Changing an antibody interface with a PadR-family regulator

Target, a PadR-family transcriptional regulator from Bacillota (possibly a single domain): MKSNPLTESTFYILLALASEPLHGYGIIKKVELLSENTIILAAGTLYGALENLKKSHLVDQMLIQDNSRRKVYQITDTGLEVLSHDYLRMKKLCLIAESILKKGEK

Starting antibody Fv: VH: QVQLQESGPGLVKPSETLSLTCSVSGGSLLGHLWTWIRQPPGKGLEWVGYIYYSGKTTYNPSLKSRITISVAPSKNHFSLELTSMTAADTAVYYCARLPQSYGGKDSYWGQGTLVTVSS VL: DIVMTQSPVSLPVTPGEPASISCNSSQSLVYDDGNNGLDWYLQKPGQSPKLMIYLASNRAFGVPDRFSGSGSGTDFTLKISRVEAEDVGVYYCMQSYSLPITFGPGTRVDIK

Backbone model:
Amino acid sequence: MKSNPLTESTFYILLALASEPLHGYGIIKKVELLSENTIILAAGTLYGALENLKKSHLVDQMLIQDNSRRKVYQITDTGLEVLSHDYLRMKKLCLIAESILKKGEK
Amino acid sequence: QVQLQESGPGLVKPSETLSLTCSVSGGSLLGHLWTWIRQPPGKGLEWVGYIYYSGKTTYNPSLKSRITISVAPSKNHFSLELTSMTAADTAVYYCARLPQSYGGKDSYWGQGTLVTVSS
Amino acid sequence: DIVMTQSPVSLPVTPGEPASISCNSSQSLVYDDGNNGLDWYLQKPGQSPKLMIYLASNRAFGVPDRFSGSGSGTDFTLKISRVEAEDVGVYYCMQSYSLPITFGPGTRVDIK
């Protein structure tokens, strides 16, 4: 069963977590960087999104505690699958659109 | 299914550097901690360190001045270098993916490779 | 560092009988949500370790229900309700609650 497309903010949150676990502020800053500052997450919006992603089993809290004792989030295998599926969906859409929108360009 | 395989020399001379590579198949390096663990013959297990896909590392403080762990994302590998080897470093070296979150229900270990420090 | 201890060092068993292994940590392993950062591994002769129990009480994938884990805080137990020949090996507890990750010294389970 195909999942629904990710919201843009959810896509960036999962993408930020794909290479390393991050605490909440780290996610905000990484999303800003990856989106070239087009996605600016307020803390409340971020933590609400993280709660939904935890309920959906797309992210988890990391078990190993560090000195800061801040909650660190990581992407799950299911989260990586969902992210990859949405990436492939968008890639296919770009290829389809290119045949129409770029027709006549050299 | 994720599989890990260590490779590298089985014999290292004293004072030289050990270099091991772990090849990961059946899965991506993304989203996981990638760990080195060693076991001296007839003894228990010692955590060496781990690395994320990003290249961030954490090392056992007892060894940290001698350890370098790295990733090669294009090859789906991660590696261990351990400098200034002595007889105390003789061990079976394992690479592993350990449970790291509440959703982690499994671990994957390489078969291990014996490294002997001898002239 | 969190020091892990195990008892007994060696546990000879008769097939079909129960076995119990204890693990103790020098500090509490309890997370804020009540889970414990304590795992159990089995290393069969000539093999790499295999995860048996995670978060003190959850069986890992493919682990028979004759294995159970219990305990909280600093005291943990692995039980095998009826030992089989394939259960022979060294059992290690491992804490991943705090860095550095540390293992117990192991309990050798053998058929007597």
């Amino acid at each position: 069963m195909k999942s629904n497309p990710l919201t843009e903010s959810t896509f960036y949150i999962l993408l930020a977590l794909a290479s390393e676990p991050l605490h909440g502020y780290g996610i905000i800053k990484k999303v800003e960087l990856l989106s070239e500052n087009t996605i600016i997450l307020a803390a409340g919006t971020l933590y609400g999104a993280l709660e939904n992603l935890k309920k959906s089993h797309l992210v988890d809290q990391m078990l190993i505690q560090d000195n800061s004792r801040r909650k660190v989030y990581q992407i799950t295998d299911t989260g990586l699958e969902v992210l990859s599926h949405d990436y492939l969906r968008m890639k296919k859409l770009c290829l389809i659109a290119e045949s129409i929108l770029k027709k006549g360009e050299k | 299914q994720v599989q890990l395989q260590e490779s590298g020399p089985g014999l290292v001379k004293p004072s030289e550097t050990l270099s091991l590579t772990c090849s990961v198949s059946g899965g991506s390096l993304l989203g996981h901690l990638w760990t080195w663990i060693r076991q001296p013959p007839g003894k228990g297990l010692e955590w060496v360190g781990y690395i994320y896909y990003s290249g961030k590392t954490t090392y056992n403080p007892s060894l940290k001045s001698r350890i370098t762990i790295s990733v090669a994302p294009s090859k789906n590998h991660f590696s261990l270098e351990l400098t200034s080897m002595t007889a105390a470093d003789t061990a079976v070296y394992y690479c592993a993916r350990l449970p790291q979150s509440y959703g982690g229900k499994d671990s994957y270990w390489g078969q291990g490779t014996l490294v002997t420090v001898s002239s | 560092d969190i020091v892990m201890t195990q008892s007994p060092v060696s546990l000879p068993v008769t097939p079909g009988e129960p076995a119990s292994i204890s693990c103790n940590s020098s500090q509490s392993l309890v997370y804020d949500d009540g889970n414990n950062g304590l795992d159990w591994y089995l290393q069969k002769p000539g093999q790499s370790p295999k995860l048996m129990i995670y978060l003190a009480s959850n069986r890992a994938f493919g682990v028979p229900d004759r294995f159970s884990g219990s305990g909280s805080g600093t005291d943990f137990t692995l039980k095998i309700s009826r030992v089989e020949a394939e259960d022979v090996g060294v059992y290690y507890c491992m804490q991943s609650y705090s860095l550095p990750i540390t293992f117990g010294p192991g309990t050798r389970v053998d058929i007597k």

The site combined two helical patches (L17–S19, and D77 with L80), strand residues D60, Q61, Q74 and I75, and loop residues including E20, P21 and M62–Q65. Antibody residues are labelled HC (heavy chain) or LC (light chain), while unlabelled residues belong to the target. Numbering is sequential along each chain and follows no antibody scheme.

All structures and effects on binding described here were computed, and none was measured. Each candidate was made from, and compared with, the best design up to that point, called the parent sequence.

1. The first candidate combined HC Y52F, in CDR-H2, with LC L55I, in CDR-L2. The tyrosine lay against E20, P21 and M62, and the leucine against L63. The pair was predicted to be harmless but no improvement, so the parent sequence stayed. Both new side chains kept those contacts, suggesting that the tyrosine's hydroxyl mattered little.

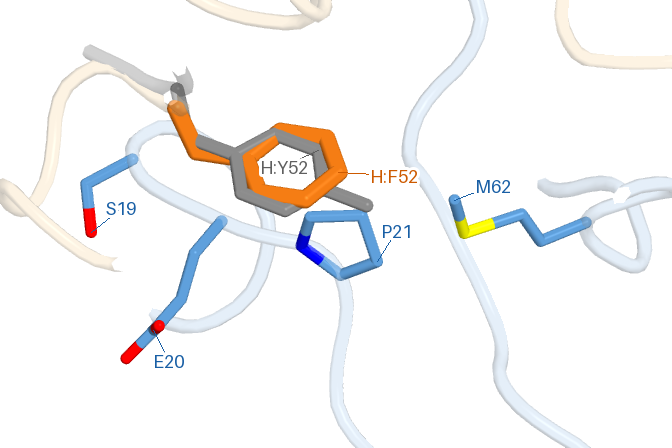
HC Y52F near E20, P21 and M62, with the old side chain gray, the new one orange and target residues blue. These views use one predicted model apiece and draw its polar contacts as dashes; only those that persist from model to model count as bonds in the text.

2. HC L33F changed a CDR-H1 contact with M62, HC Y52N replaced the ring beside E20, P21 and M62, and HC R97L removed a charge that grazed D77. This candidate was predicted to bind far worse and was dropped. It could not be placed reliably on the target, leaving no contacts to explain the result or single out a substitution.

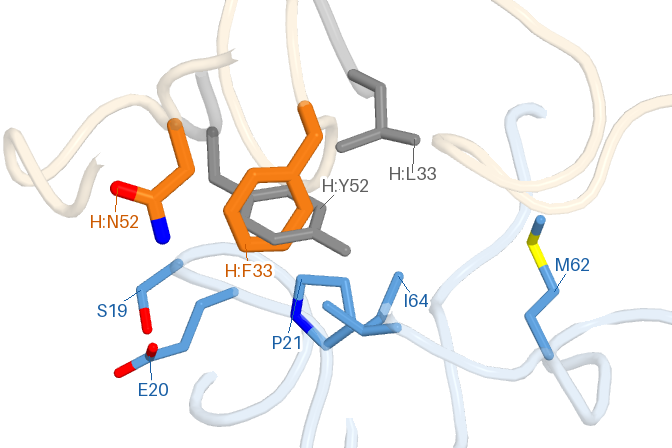
HC Y52N and HC L33F with target residues E20, P21, M62 and I64.

3. HC Y52W enlarged that same ring, while LC S96L replaced a CDR-L3 serine that only brushed L63 and I64. Together they were predicted to strengthen binding, and the candidate became the parent sequence. The tryptophan retained E20, P21 and M62, and the leucine settled against I64. Both plausibly buried more nonpolar surface, though their contributions could not be separated.

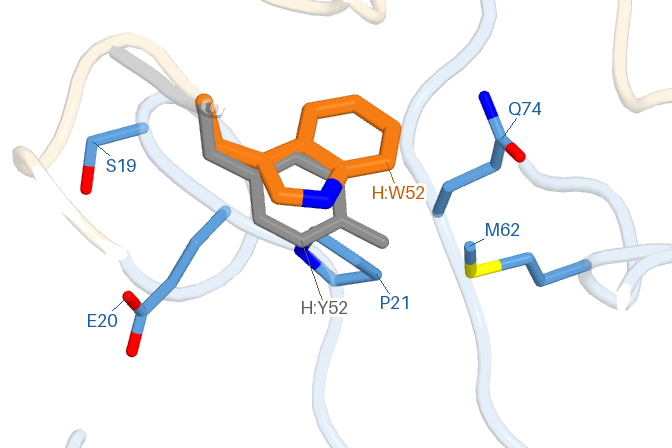
HC Y52W beside target residues E20, P21, M62 and Q74.

4. HC W52H shrank the ring on E20, P21 and M62. HC Q100G removed a CDR-H3 side chain that touched I64 and Q74, at a position whose backbone hydrogen-bonded to L63. A large weakening of binding was predicted, and neither was kept. The histidine no longer reached M62, and the glycine held only the backbone bond. Backbone bonds to A18 and S19 also disappeared, so the smaller residues probably supported the surrounding loops less well.

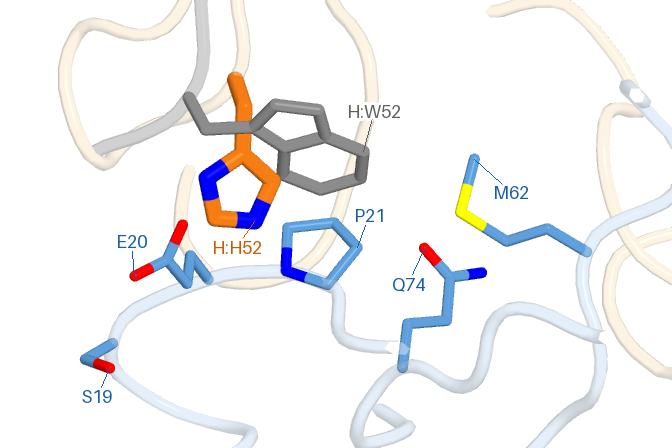
HC W52H beside target residues E20, P21 and M62.

5. Next came HC G31A, HC Q100L and HC S101T. The glycine bonded to the A18 backbone, the glutamine had the contacts just described, and the serine hydrogen-bonded to D60. The set was predicted to be helpful and was carried forward. The alanine nestled against D77 and L80, while the leucine kept only the L63 backbone bond. The threonine preserved the D60 bond and also touched Q61, M62 and Q74, and HC W52 gained I75 and a bond to the A18 backbone. Two added methyl groups may have tightened the fit, despite the loss of backbone bonds to S19.

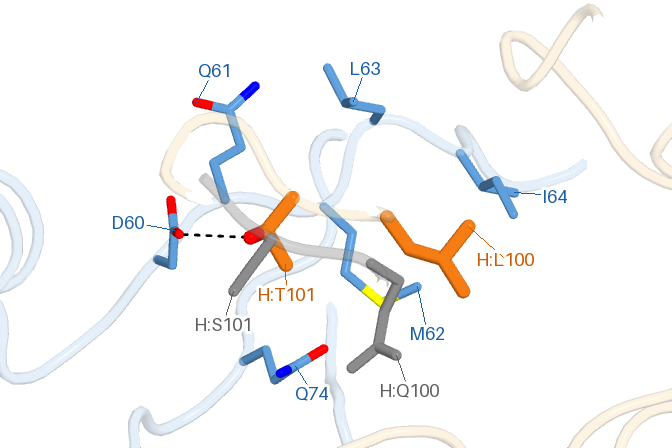
HC S101T and HC Q100L along target residues D60–I64 and Q74.

6. HC A31G removed the methyl beside D77 and L80. LC L96G changed a residue that now touched L63 and bonded to the I64 backbone, and LC S98H changed one at the fringe of I64 and Q65. The candidate was predicted to bind worse and was set aside. The histidine bonded to the Q65 backbone and HC G31 to Q74, but both glycines gave up nonpolar contact, which probably outweighed those bonds.

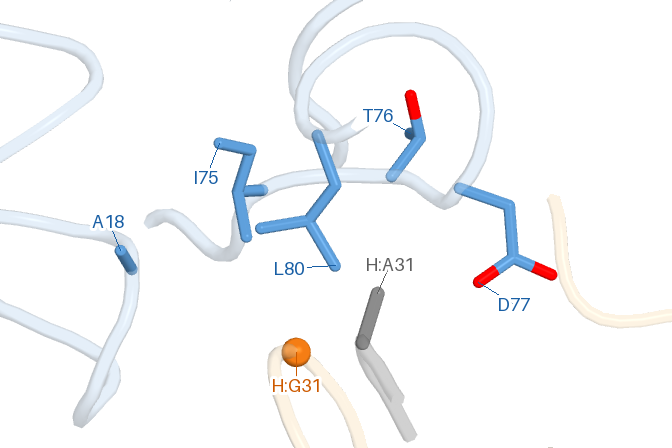
HC A31G near target residues A18, D77 and L80.

7. HC P99S and HC G104S altered two CDR-H3 residues that scarcely met L63 and D60, respectively. They were predicted to be very harmful, and the parent sequence stood. Neither serine made a substantial contact, while HC L33 lost M62 and HC W52 lost A18 and I75. Proline restricts a backbone and glycine permits unusual turns, so a change in loop shape was a plausible cause.

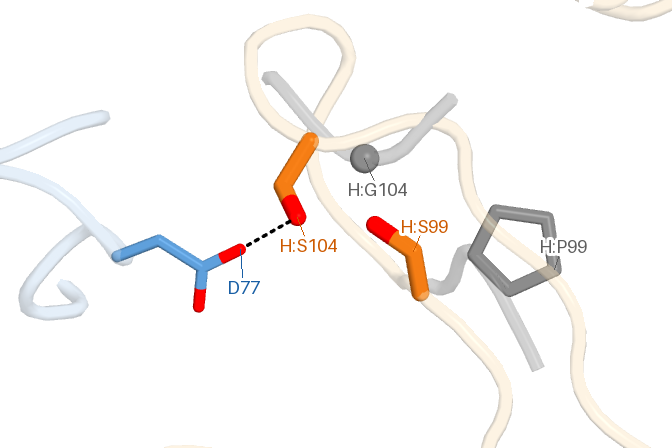
HC G104S and HC P99S with target D77, the old binder overlaid on the new pose.

8. HC K105R changed a residue with no lasting target contact. LC Y97F changed one that lay against Q65 and hydrogen-bonded to it, both backbone to backbone and through a side chain. Predicted binding was essentially unchanged, and neither was adopted. The arginine stayed clear of the target. The phenylalanine kept the backbone bond and Q65 contact and reached R69, suggesting that the hydroxyl was dispensable.

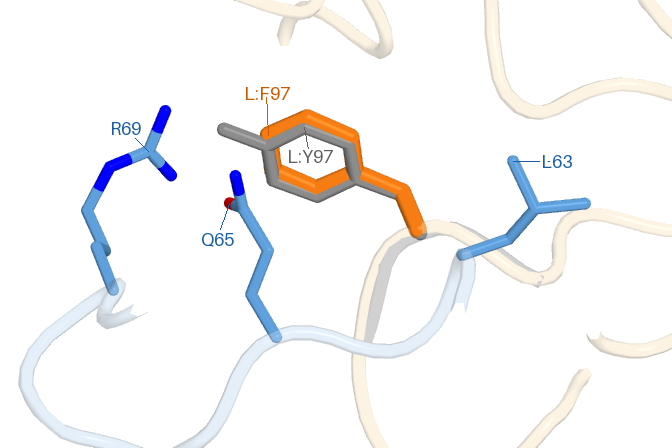
LC Y97F near target residues L63, Q65 and R69.

9. HC H32R replaced a histidine hydrogen-bonded to D77, and HC Y102I replaced a tyrosine that touched Q61 and L63 and paired with the Q61 backbone. These were predicted to be harmless, with no gain to carry forward. The arginine formed a salt bridge with D77, and the isoleucine kept Q61 but lost L63. Charged groups are costly to strip of water, so the bridge may have offered little over the hydrogen bond.

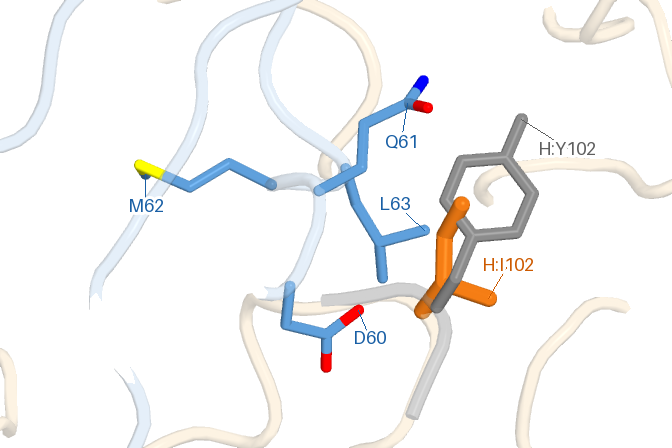
HC Y102I beside target residues Q61, M62 and L63.

10. HC L30E put a charge where leucine met L80, HC Y53I replaced a residue bonded to the A18 backbone, and LC Y97A removed the ring beside Q65. The candidate was predicted to bind about as well as the parent sequence, which remained. The glutamate still touched L80, but the isoleucine lost contact and the alanine hardly reached the target. These positions apparently contributed little in this setting.

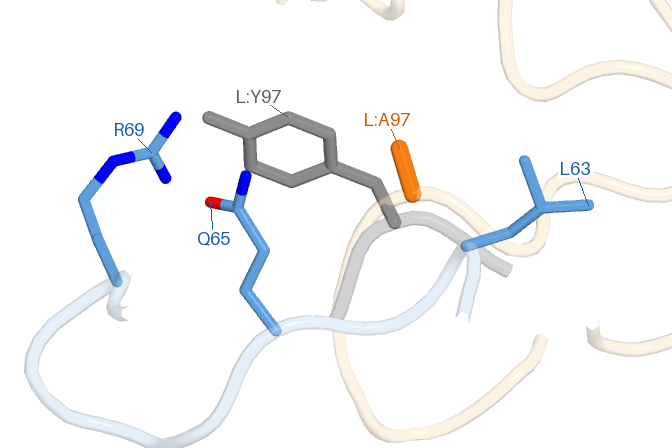
LC Y97A with target residues L63, Q65 and R69.

11. HC A31Y enlarged the residue against D77 and L80, HC Y53V changed the one bonded to A18, and LC L96Y changed the one at L63 and I64. Binding was predicted to weaken sharply, so all were discarded. HC Y31 reached A18, I75 and L80, LC Y96 kept only L63, and the valine made no lasting contact. HC L30 lost L80, HC H32 its D77 bond and HC W52 its A18 bond, suggesting that the bulk at HC 31 displaced its neighbours.

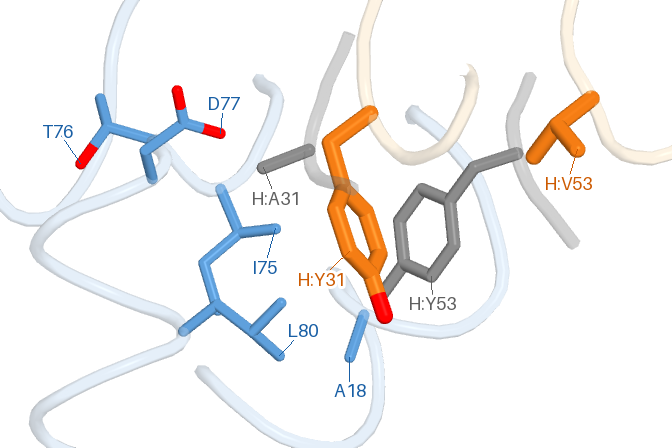
HC A31Y and HC Y53V near target residues A18, I75, D77 and L80.

12. HC A31R, again beside D77 and L80, came with HC L100Y and HC Y102W, at the positions paired with the L63 and Q61 backbones. This combination was predicted to bind much worse and was not kept. The arginine made a salt bridge with D77, and both aromatics retained their backbone bonds. Yet HC L30, HC H32 and HC W52 lost the same contacts as in candidate 11, again pointing to crowding at HC 31.

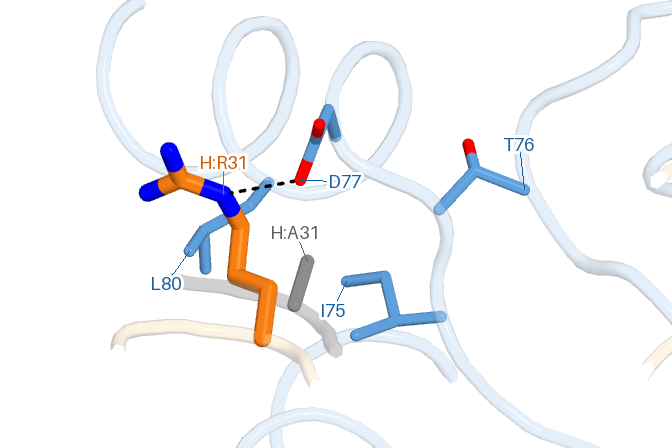
HC A31R near target residues T76, D77 and L80.

13. Three phenylalanines were introduced: HC L33F at the M62 contact, HC Y53F at the A18 bond, and LC Y97F beside Q65. They were predicted to strengthen binding and gave a new parent sequence. HC F33 spanned P21 and M62, HC F53 exchanged its bond for contact with L80, and LC F97 added R69. Since LC Y97F had seemed neutral in candidate 8, the heavy-chain rings covering nonpolar residues were the likelier source. HC L33F had also been in candidate 2, so its value may have depended on its neighbours.

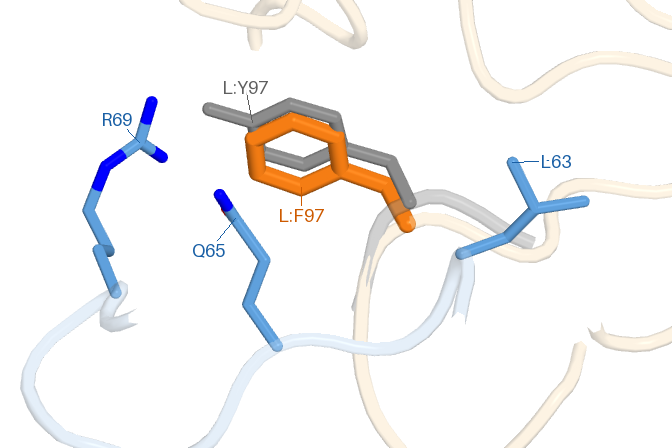
LC Y97F alongside target residues L63, Q65 and R69.

14. HC W52Q replaced the ring that now touched P21, Q74 and I75 and bonded to the A18 backbone. LC L55M changed a contact with L63. The pair was predicted to be strongly harmful and was rejected. The methionine still met L63, whereas the glutamine merely skimmed E20 and P21. Losing the broad ring was the probable cause, and a new salt bridge from HC R97 to D77 did not compensate.

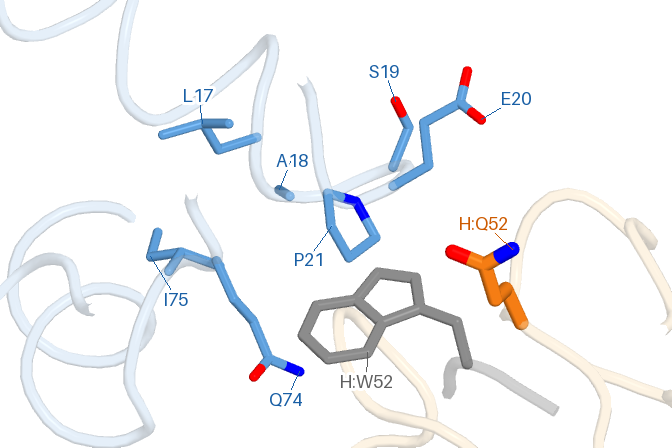
HC W52Q among target residues A18, E20, P21, Q74 and I75.

15. HC H32R revisited the hydrogen bond to D77, along with HC G104S at the edge of D60 and HC K105R away from the target. No real change in binding was predicted, so the parent sequence was retained. HC R32 again bridged to D77, and the other two stayed peripheral. This tolerance of HC G104S made HC P99S the likelier problem in candidate 7, although the parent sequences differed.

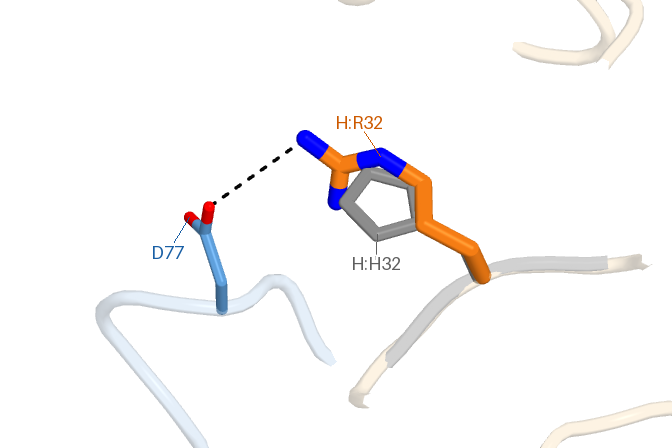
HC H32R next to target D77.

16. HC W52Y altered the ring at A18, P21, Q74 and I75, while HC L100Q and HC Y102P altered the positions paired with the L63 and Q61 backbones. The candidate was predicted to bind far worse and went no further. The tyrosine reached only E20 and P21, though the glutamine kept its bond. Proline, which lacks a backbone NH, lost the Q61 pairing, and HC T101 lost its D60 bond. Either the smaller ring or the disrupted pairing could have been responsible.

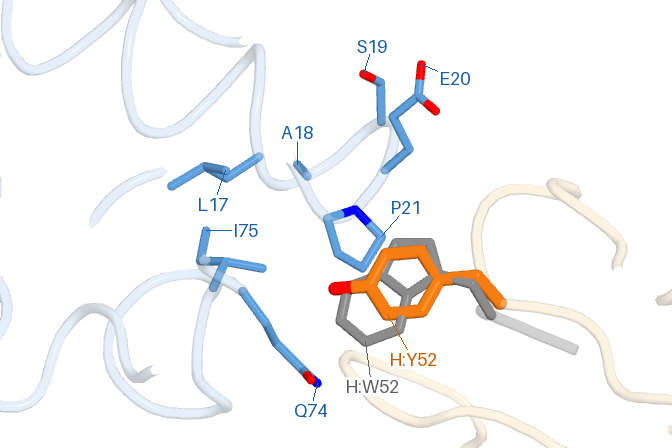
HC W52Y among target residues A18, E20, P21, Q74 and I75.

17. HC Y102I, at the Q61 and L63 contact, was paired with LC A60F, at a CDR-L2 position clear of the target. Both together were predicted to be harmless, without displacing the parent sequence. The phenylalanine found no partner, and the isoleucine again lost L63 but held Q61. The backbone bond at HC 102 therefore seemed to matter more than the ring.

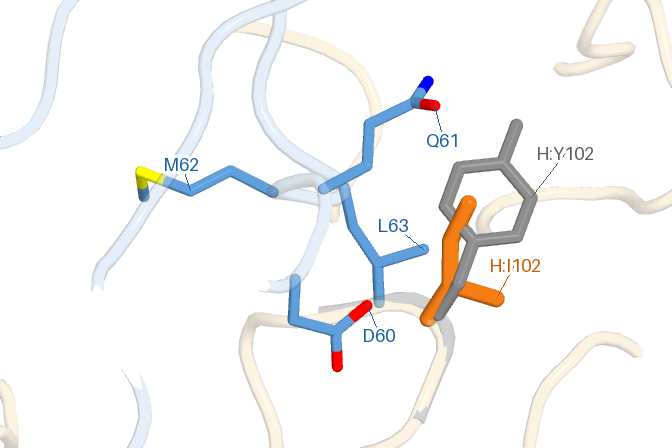
HC Y102I along target residues D60–L63.

18. HC F33L shrank the residue on P21 and M62, while LC L55D and LC I101T put polar groups where nonpolar ones met L63 and I64. These substitutions were predicted to weaken binding greatly and were left out. None of the new residues held a contact, and the antibody shifted on the target. Losing nonpolar contact in both chains at once probably unseated it.

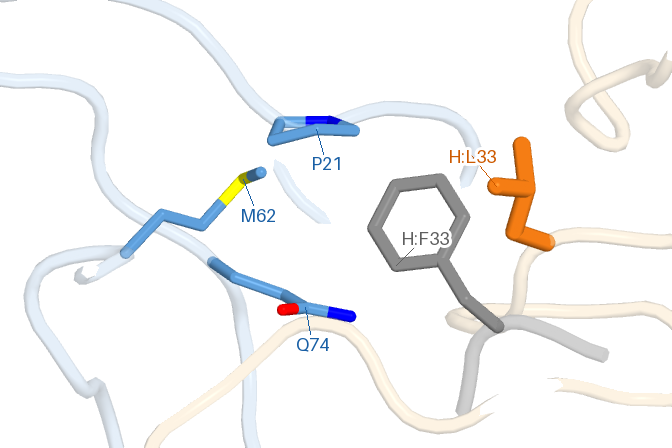
HC F33L near target residues P21, M62 and Q74.

The best design overall was candidate 13, which had a confidently modelled interface and was predicted to bind far better than the start. It carried HC G31A, L33F, Y52W, Y53F, Q100L and S101T, with LC S96L and Y97F.

Final sequence: VH: QVQLQESGPGLVKPSETLSLTCSVSGGSLLAHFWTWIRQPPGKGLEWVGYIWFSGKTTYNPSLKSRITISVAPSKNHFSLELTSMTAADTAVYYCARLPLTYGGKDSYWGQGTLVTVSS VL: DIVMTQSPVSLPVTPGEPASISCNSSQSLVYDDGNNGLDWYLQKPGQSPKLMIYLASNRAFGVPDRFSGSGSGTDFTLKISRVEAEDVGVYYCMQLFSLPITFGPGTRVDIK

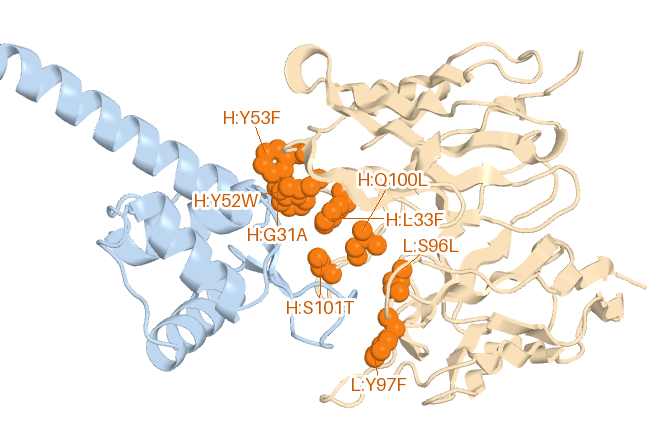
The final complex, with the target pale blue, the binder pale orange and side chains that differ from the start shown as orange spheres.

For this target, the predictions favored broad aromatic cover around P21: tryptophan at HC 52, reaching Q74, I75 and the A18 backbone, and phenylalanine at HC 33, reaching M62. Beside D77 and L80 they favored a small alanine at HC 31 and a hydrogen-bonding partner at HC 32, with phenylalanine at HC 53 against L80. Along D60–L63 they favored backbone pairing from HC 100 and HC 102, with threonine at HC 101 bonded to D60. L63 and I64 suited nonpolar side chains at LC 55, 96, 99 and 101, whereas HC 30, HC 105 and LC 97 appeared tolerant.

The predictions argued against small or polar replacements at HC 52, bulk at HC 31, proline at HC 102, loss of HC P99 and polar residues facing L63 and I64. Added salt bridges to D77 came with no predicted gain. Because substitutions were always made in groups, these preferences remain inferences from patterns across candidates.